Substitutions in a minibinder against an acyl-CoA thioesterase

The target is an acyl-CoA thioesterase from a Pyrinomonadaceae bacterium.

Target sequence: MIETEMNLPIRPYDVDVAGIVSNIVYVRWLEDLRMELFSTRLAPKVSGSRELMTVVARTEINYRKSLRFYDQCTGRVRVVEIGRTSLTLDASFVNLSGETVADARQINVHIDITTGRPSSLPDDLRVLFEQG

Starting binder sequence: QSFEEALEKFLEKNKEDENYFEQDIELARFLFAYIKKAKSNGNVDEAIEVLDDWLDVFKEHGDEDLVEMAKAMIEILEQ

All structures and binding effects described here come from computation, not from measurement.

Q: In the binder's second helix, Glu22 has no steady contact and Asp24 grazes target Ala57, while Val50 in the third helix rests on target Arg117. What does p.Glu22Phe/p.Asp24Ile/p.Val50Tyr do?

A: Predicted affinity decreases, and the starting design stays. The mutant has no reliable placement on the target, so its contacts cannot be read. A bulky tyrosine might crowd Arg117, or trading acids for hydrophobic side chains might be costly, but the causes cannot be separated.

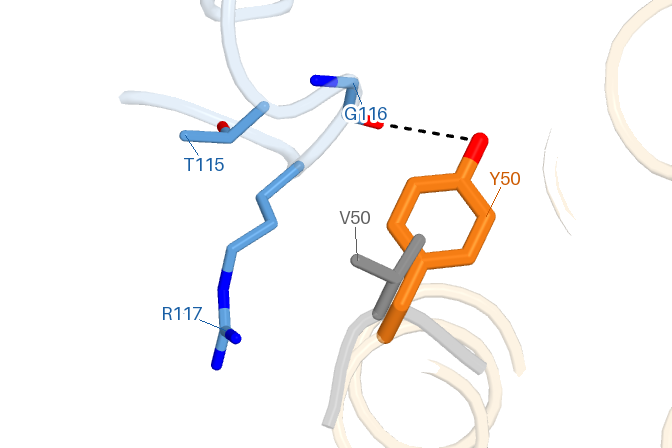
Close-up of p.Val50Tyr, with the old side chain in gray, the new one in orange and target Thr115, Gly116 and Arg117 in blue. The close-ups each come from a single predicted structure, whose polar contacts are dashed; the description keeps to bonds found in a majority of the models.

Q: Binder Asn14, in the first helix, makes no lasting contact, and Asn19, in the following loop, only brushes target Asn23 and Tyr63. How does p.Asn14Glu/p.Asn19Lys fare?

A: The calculation favors it, and it becomes the best design so far. Neither new residue touches the target steadily, so contacts do not explain the gain.

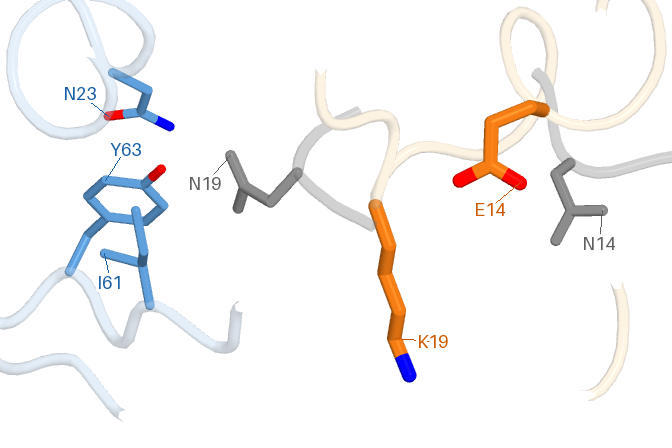
Close-up of p.Asn19Lys and p.Asn14Glu with target Asn23, Ile61 and Tyr63.

Q: Binder Phe21 sits in the same loop without a steady partner on the target. What follows from p.Phe21Thr?

A: This substitution is expected to help and is carried forward. Thr21 lightly touches target Thr59, while binder Leu27 loses its packing on target Val55. Perhaps a small polar residue suits this loop better than an aromatic ring with no target surface to cover.

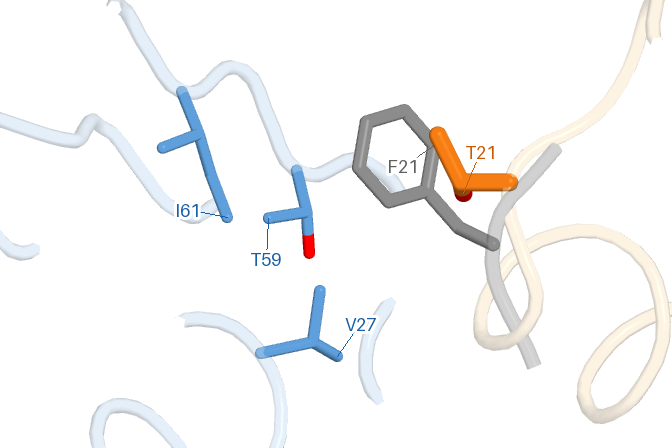
Close-up of p.Phe21Thr with target Val27, Thr59 and Ile61.

Q: Phe30, in the binder's second helix, lies against target Val55 and Ile111. What is the effect of p.Phe30Trp?

A: Predicted affinity decreases sharply, and the substitution is not kept. No dependable bound structure emerges. Tryptophan is chemically suited to these hydrophobic strand residues, but its larger ring may not fit with the surrounding binder residues as they stand.

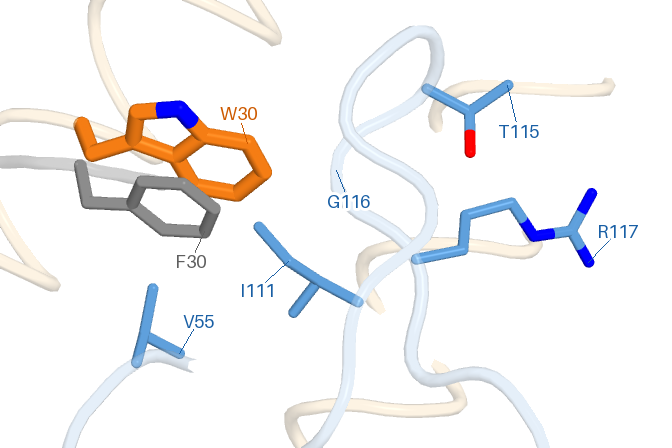
Close-up of p.Phe30Trp, laid onto the earlier design's pose, with target Val55, Ile111, Thr115, Gly116 and Arg117.

Q: Binder Gly62, in a loop, barely reaches target Arg58, and Leu66, in the fourth helix, skims target Ala57. What about p.Gly62Leu/p.Leu66Ala?

A: Predicted affinity is about the same, so the best design so far stands. Leu62 packs against Arg58 and Ala66 grazes it, but binder Asp63 stops packing there. Binder Gln23 leaves target Val56 and shifts its hydrogen bond to the backbone of target Thr59. Gains and losses may cancel.

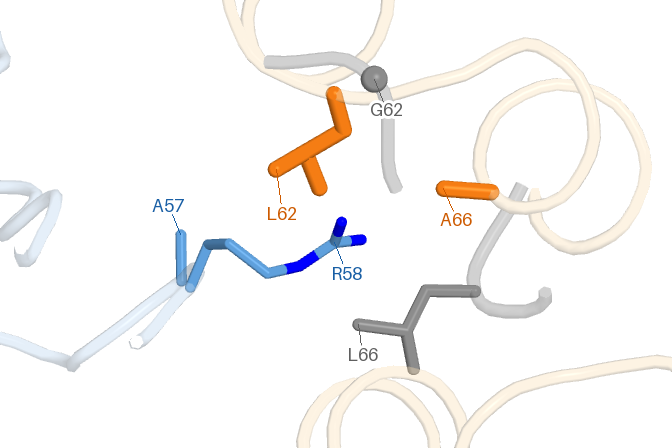
Close-up of p.Gly62Leu and p.Leu66Ala with target Ala57 and Arg58.

Q: In the binder's second helix, Leu27 contacts target Ala57, and Phe30 contacts target Val55 and Ile111. Binder loop residue Asp63 packs and forms a salt bridge with target Arg58. What comes of p.Leu27Phe/p.Phe30Trp/p.Asp63Leu?

A: The calculation strongly favors this mutant, and all three substitutions enter the best design so far. Phe27 spreads over target Val55, Val56 and Ala57. Trp30 holds Val55 and Ile111 and reaches target Gly116, while Leu63 trades the salt bridge for packing on Arg58 and target Ile107. Binder Asp24 now packs on Arg58 and hydrogen-bonds to the backbone of target Thr59.

Broader hydrophobic coverage of the target's strands is a plausible reason, though no single substitution can take the credit. Since p.Phe30Trp alone was expected to hurt badly, its effect appears to depend on the accompanying changes.

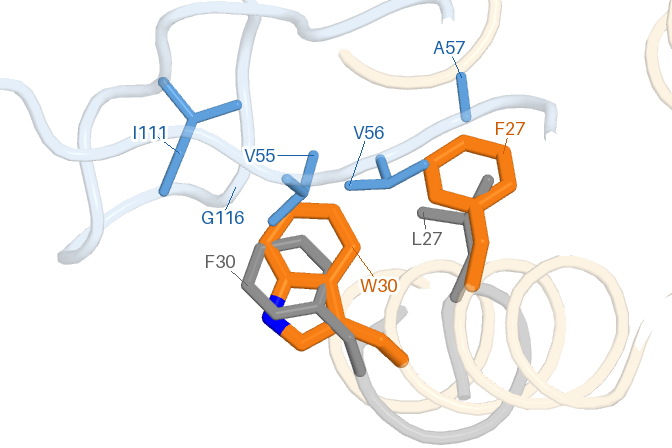
Close-up of p.Phe30Trp and p.Leu27Phe with target Val55, Val56, Ala57, Ile111 and Gly116.

Q: Binder loop residue Tyr20 brushes target Arg58. Binder Asp24 packs and forms a salt bridge with that arginine and bonds to the target Thr59 backbone, while His61, in the third helix, bonds to target Ser86 and packs on Ile107. How does p.Tyr20Ala/p.Asp24Asn/p.His61Asn compare?

A: It is expected neither to help nor to hurt, and is not adopted. Ala20 has no steady contact, but both asparagines retain the packing and hydrogen bonds of the residues they replace. That may be enough without the salt bridge.

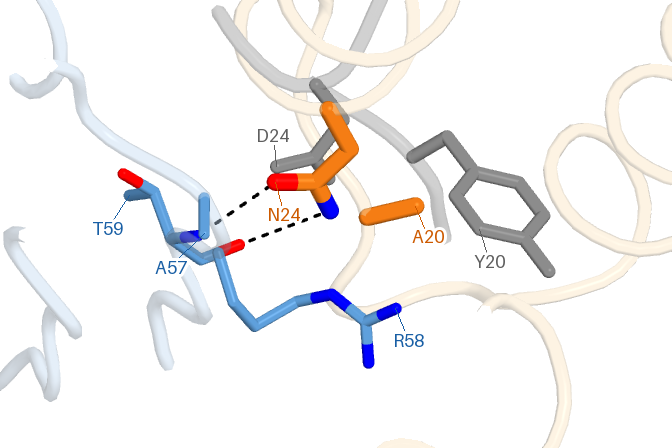
Close-up of p.Asp24Asn and p.Tyr20Ala with target Ala57, Arg58 and Thr59.

Q: Binder Asp24 engages target Arg58 and Thr59, whereas nearby Glu26 has no stable target contact. What happens with p.Asp24Asn/p.Glu26Gln?

A: The calculation shows no real preference, and neither substitution is kept. Asn24 preserves the packing and backbone hydrogen bond, and Gln26 stays off the target. These two negative charges seem dispensable.

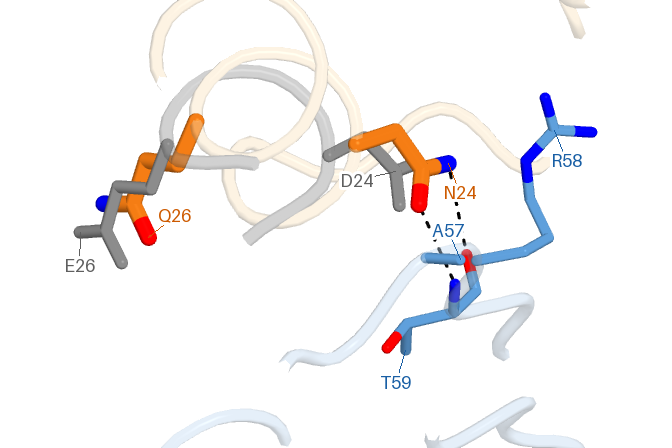
Close-up of p.Asp24Asn and p.Glu26Gln with target Ala57, Arg58 and Thr59.

Q: What does p.Asp24Asn do alone, replacing the binder acid that pairs with target Arg58 and bonds to Thr59?

A: Predicted affinity holds level, and Asp24 stays. Asparagine, similar in shape but neutral, still packs on Arg58 and bonds to the Thr59 backbone. The salt bridge probably adds little, as is common when charges are exposed to water.

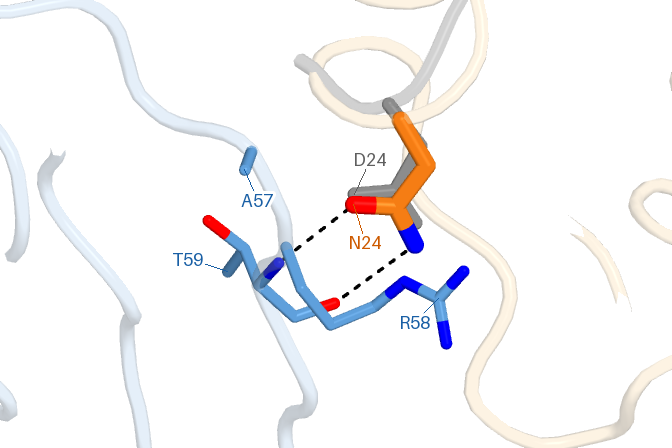
Close-up of p.Asp24Asn with target Ala57, Arg58 and Thr59.

Q: Leu63, in the binder's last loop, leans on target Arg58 and Ile107. How is p.Leu63Gln judged?

A: It is neither favored nor disfavored by the calculation, so leucine remains. Gln63 gives up the packing but hydrogen-bonds to the backbone of target Ala57, and binder Asp65 loses its salt bridge to Arg58. A polar contact can apparently stand in for a hydrophobic one here.

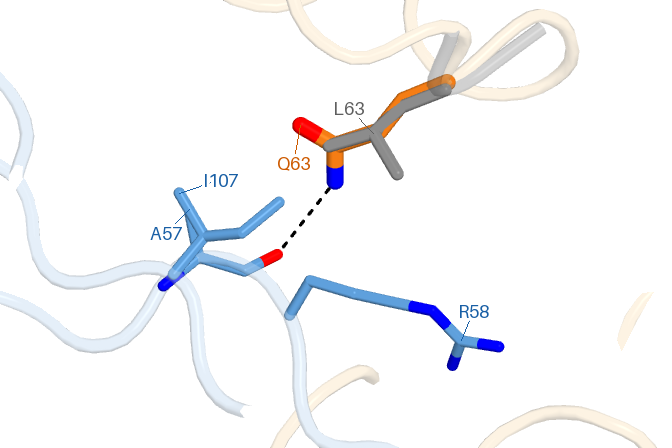
Close-up of p.Leu63Gln with target Ala57, Arg58 and Ile107.

Q: Binder Asp24 contacts target Arg58 and Thr59, and binder His61 contacts target Ser86 and Ile107. Where does p.Asp24Asn/p.His61Asn lead?

A: Predicted affinity barely moves, and the best design so far is retained. Asn24 again loses only the salt bridge. Asn61 packs on Ile107 but this time lacks the bond to Ser86, suggesting that this bond is not essential.

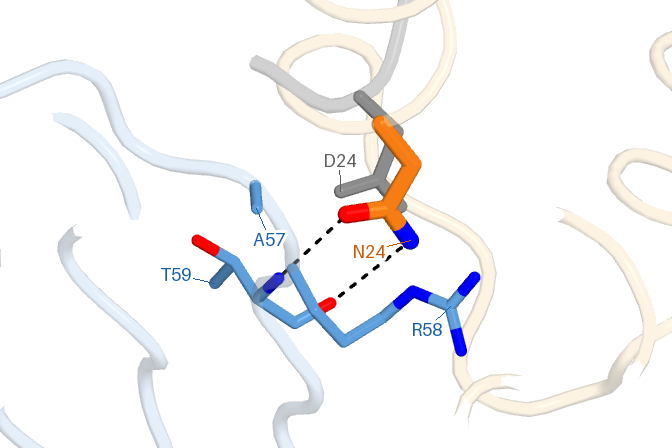
Close-up of p.Asp24Asn with target Ala57, Arg58 and Thr59.

Q: Binder Phe27 covers target Val55 through Ala57. Binder Tyr34, in the same helix, packs on target Ile113, Thr115 and Gly116 and bonds to the Ile113 backbone. Trp54, in the binder's third helix, packs on target Val55, Val109, Ile111 and Pro118 and bonds to the Gly116 backbone. What results from p.Phe27Asn/p.Tyr34Gln/p.Trp54Thr?

A: The mutant is heavily disfavored by the calculation and is dropped. It cannot be placed on the target with confidence. Smaller polar side chains probably cannot cover the hydrophobic surface these rings occupied, although the share of each substitution is unknown.

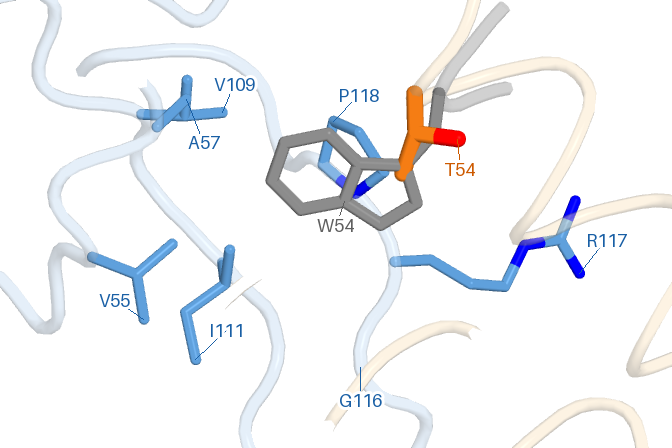
Close-up of p.Trp54Thr, laid onto the earlier design's pose, with target Val55, Ala57, Val109, Ile111, Gly116, Arg117 and Pro118.

Q: Binder His61 hydrogen-bonds to target Ser86 and rests on Ile107. What does p.His61Asn do by itself?

A: No appreciable change in affinity is predicted, and histidine stays. Asn61 makes both contacts, and binder Val57 gains packing on target Val109. An amide seems able to do the ring's job here.

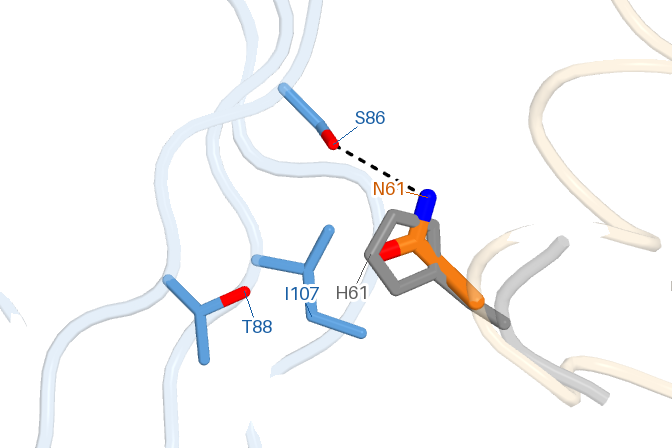
Close-up of p.His61Asn with target Ser86, Thr88 and Ile107.

Q: Binder Phe27 lies across target Val55, Val56 and Ala57, and binder Trp30 meets target Val55, Ile111 and Gly116. What is the outcome of p.Phe27Ser/p.Trp30Leu?

A: Predicted affinity is roughly unchanged, and the pair is not carried forward. Ser27 hydrogen-bonds to the Val56 backbone, while Leu30 only grazes target Met53, Val55 and Ile111. Binder Tyr34 and Leu63 gain packing on target Thr114 and Ala57, respectively. These contacts may compensate, and the two rings are evidently not the only option.

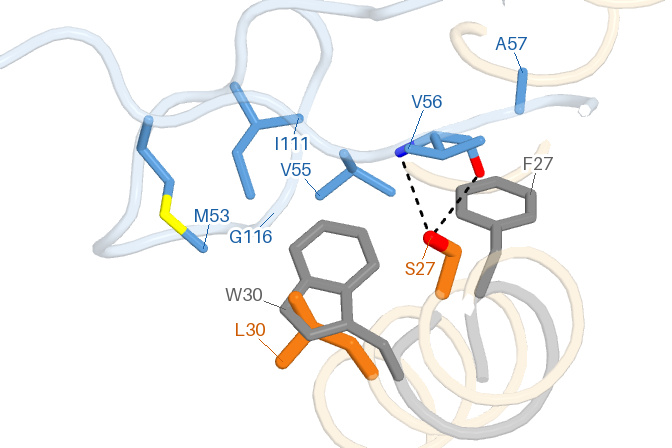
Close-up of p.Phe27Ser and p.Trp30Leu with target Met53, Val55, Val56, Ala57, Ile111 and Gly116.

Q: Binder Tyr20 just touches target Arg58, and binder Leu66 skirts target Ala57 and Arg58. How does p.Tyr20Ala/p.Leu66Glu do?

A: The calculation is indifferent, leaving the best design so far in place. Both new residues remain at the fringe of the interface. Arg58 forms salt bridges with binder Glu14 and Asp17 instead of Asp65, so its acidic partners may be interchangeable.

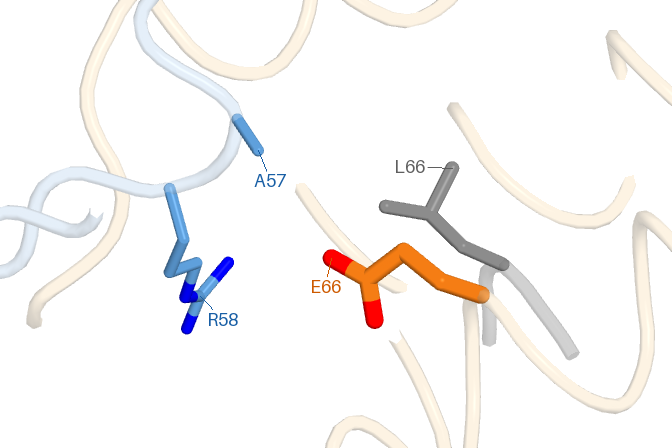
Close-up of p.Leu66Glu with target Ala57 and Arg58.

Q: Binder Phe27 sits on the target strand at Val55, Val56 and Ala57. What follows from p.Phe27Lys?

A: It is expected to hurt greatly, and phenylalanine is kept. Lys27 loses the packing and brings a positive charge near target Arg58. Binder Thr21 and Gln23 also lose their contacts with target Thr59. Because serine was tolerated here alongside Leu30, charge repulsion is a likelier explanation than loss of the ring alone.

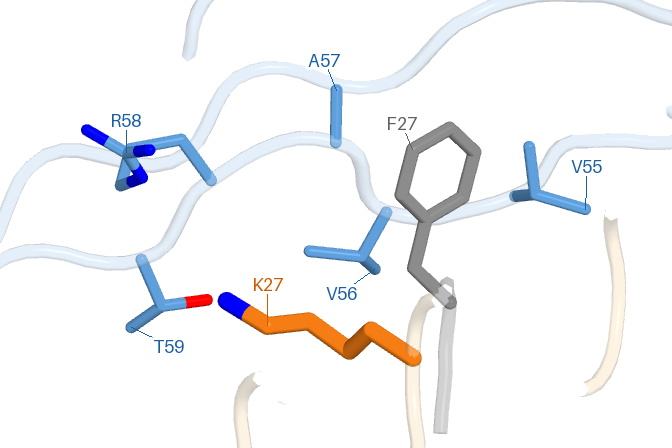
Close-up of p.Phe27Lys with target Val55, Val56, Ala57, Arg58 and Thr59.

Q: Asp53, in the binder's third helix, forms a salt bridge with target Arg117 and packs on Pro118, while binder Leu66 brushes target Ala57 and Arg58. What does p.Asp53His/p.Leu66Gln bring?

A: Predicted affinity stays about level, and neither substitution is retained. His53 hydrogen-bonds to Arg117 and packs on both it and Pro118, which may make up for the salt bridge. Gln66 remains peripheral.

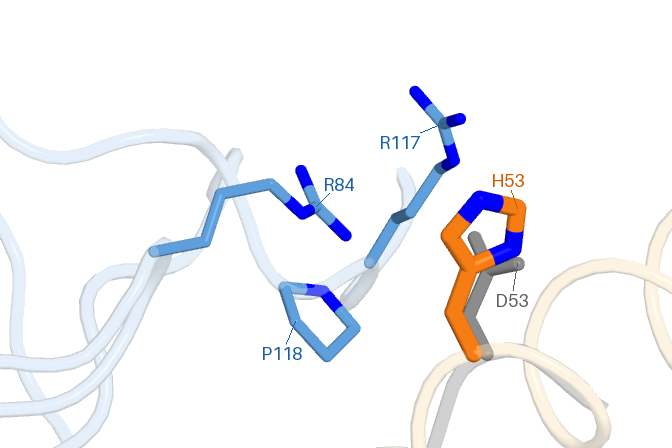
Close-up of p.Asp53His with target Arg84, Arg117 and Pro118.

Q: Binder Glu14 grazes target Arg58, binder Asp24 engages target Arg58 and Thr59, and binder Val50 packs on target Arg117. How does p.Glu14Ala/p.Asp24Ser/p.Val50Thr fare?

A: It is expected to make little difference and is not taken up. Ala14 has no steady contact. Ser24 keeps the Arg58 packing and Thr59 backbone bond, and Thr50, shaped much like valine, still rests on Arg117. Small polar side chains seem sufficient at both positions.

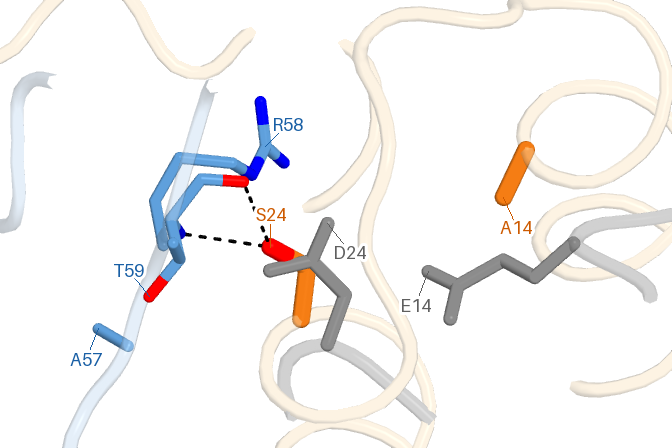
Close-up of p.Asp24Ser and p.Glu14Ala with target Ala57, Arg58 and Thr59.

The best design overall carries p.Asn14Glu/p.Asn19Lys/p.Phe21Thr/p.Leu27Phe/p.Phe30Trp/p.Asp63Leu. Its predicted affinity is far higher than that of the starting design, and its interface is modelled with confidence.

Final binder sequence: QSFEEALEKFLEKEKEDEKYTEQDIEFARWLFAYIKKAKSNGNVDEAIEVLDDWLDVFKEHGLEDLVEMAKAMIEILEQ

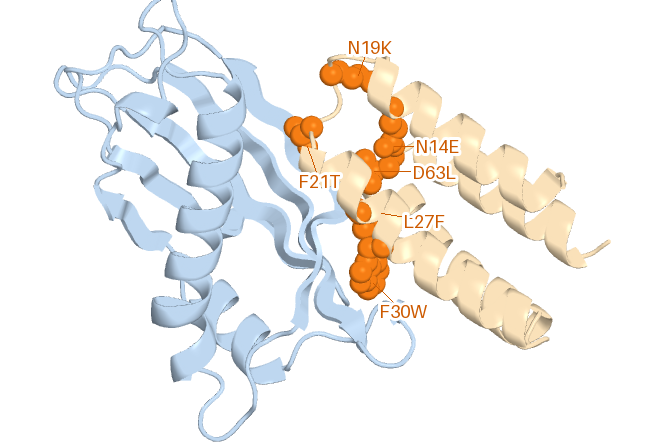
The whole final complex, with the target in pale blue, the binder in pale orange and side chains that differ from the start as orange spheres.

Q: What does this target want from a binder?

A: The predictions favor hydrophobic coverage of target Val55 through Ala57, Ile107, Val109, Ile111, Ile113 and Pro118. Binder Phe27, Trp30, Tyr34 and Trp54 supply most of it, supported by Val57 and Leu63. Tyr34 and Trp54 also hydrogen-bond to the target backbone, though neither was changed alone. Binder positions 27 and 30 are best chosen together with position 63: the calculation favors Trp30 alongside Phe27 and Leu63, and tolerates Ser27 with Leu30.

Around this core, the predictions favor threonine over phenylalanine at binder position 21 and accept several polar options. Position 24 takes aspartate, asparagine or serine, each bonding to the target Thr59 backbone, while binder Gln23 bonds to target Glu31, Thr59 and Gln106. Binder position 61 takes histidine or asparagine, 63 leucine or glutamine, and 50 valine or threonine. Binder acids pair with target Arg58 and Arg117, but the salt bridges tested appear replaceable.

The calculation disfavors lysine at binder position 27 near target Arg58, Trp30 without its accompanying substitutions, and bulky hydrophobic residues introduced together at 22, 24 and 50. It also weighs heavily against replacing the rings at 27, 34 and 54 all at once with smaller polar side chains.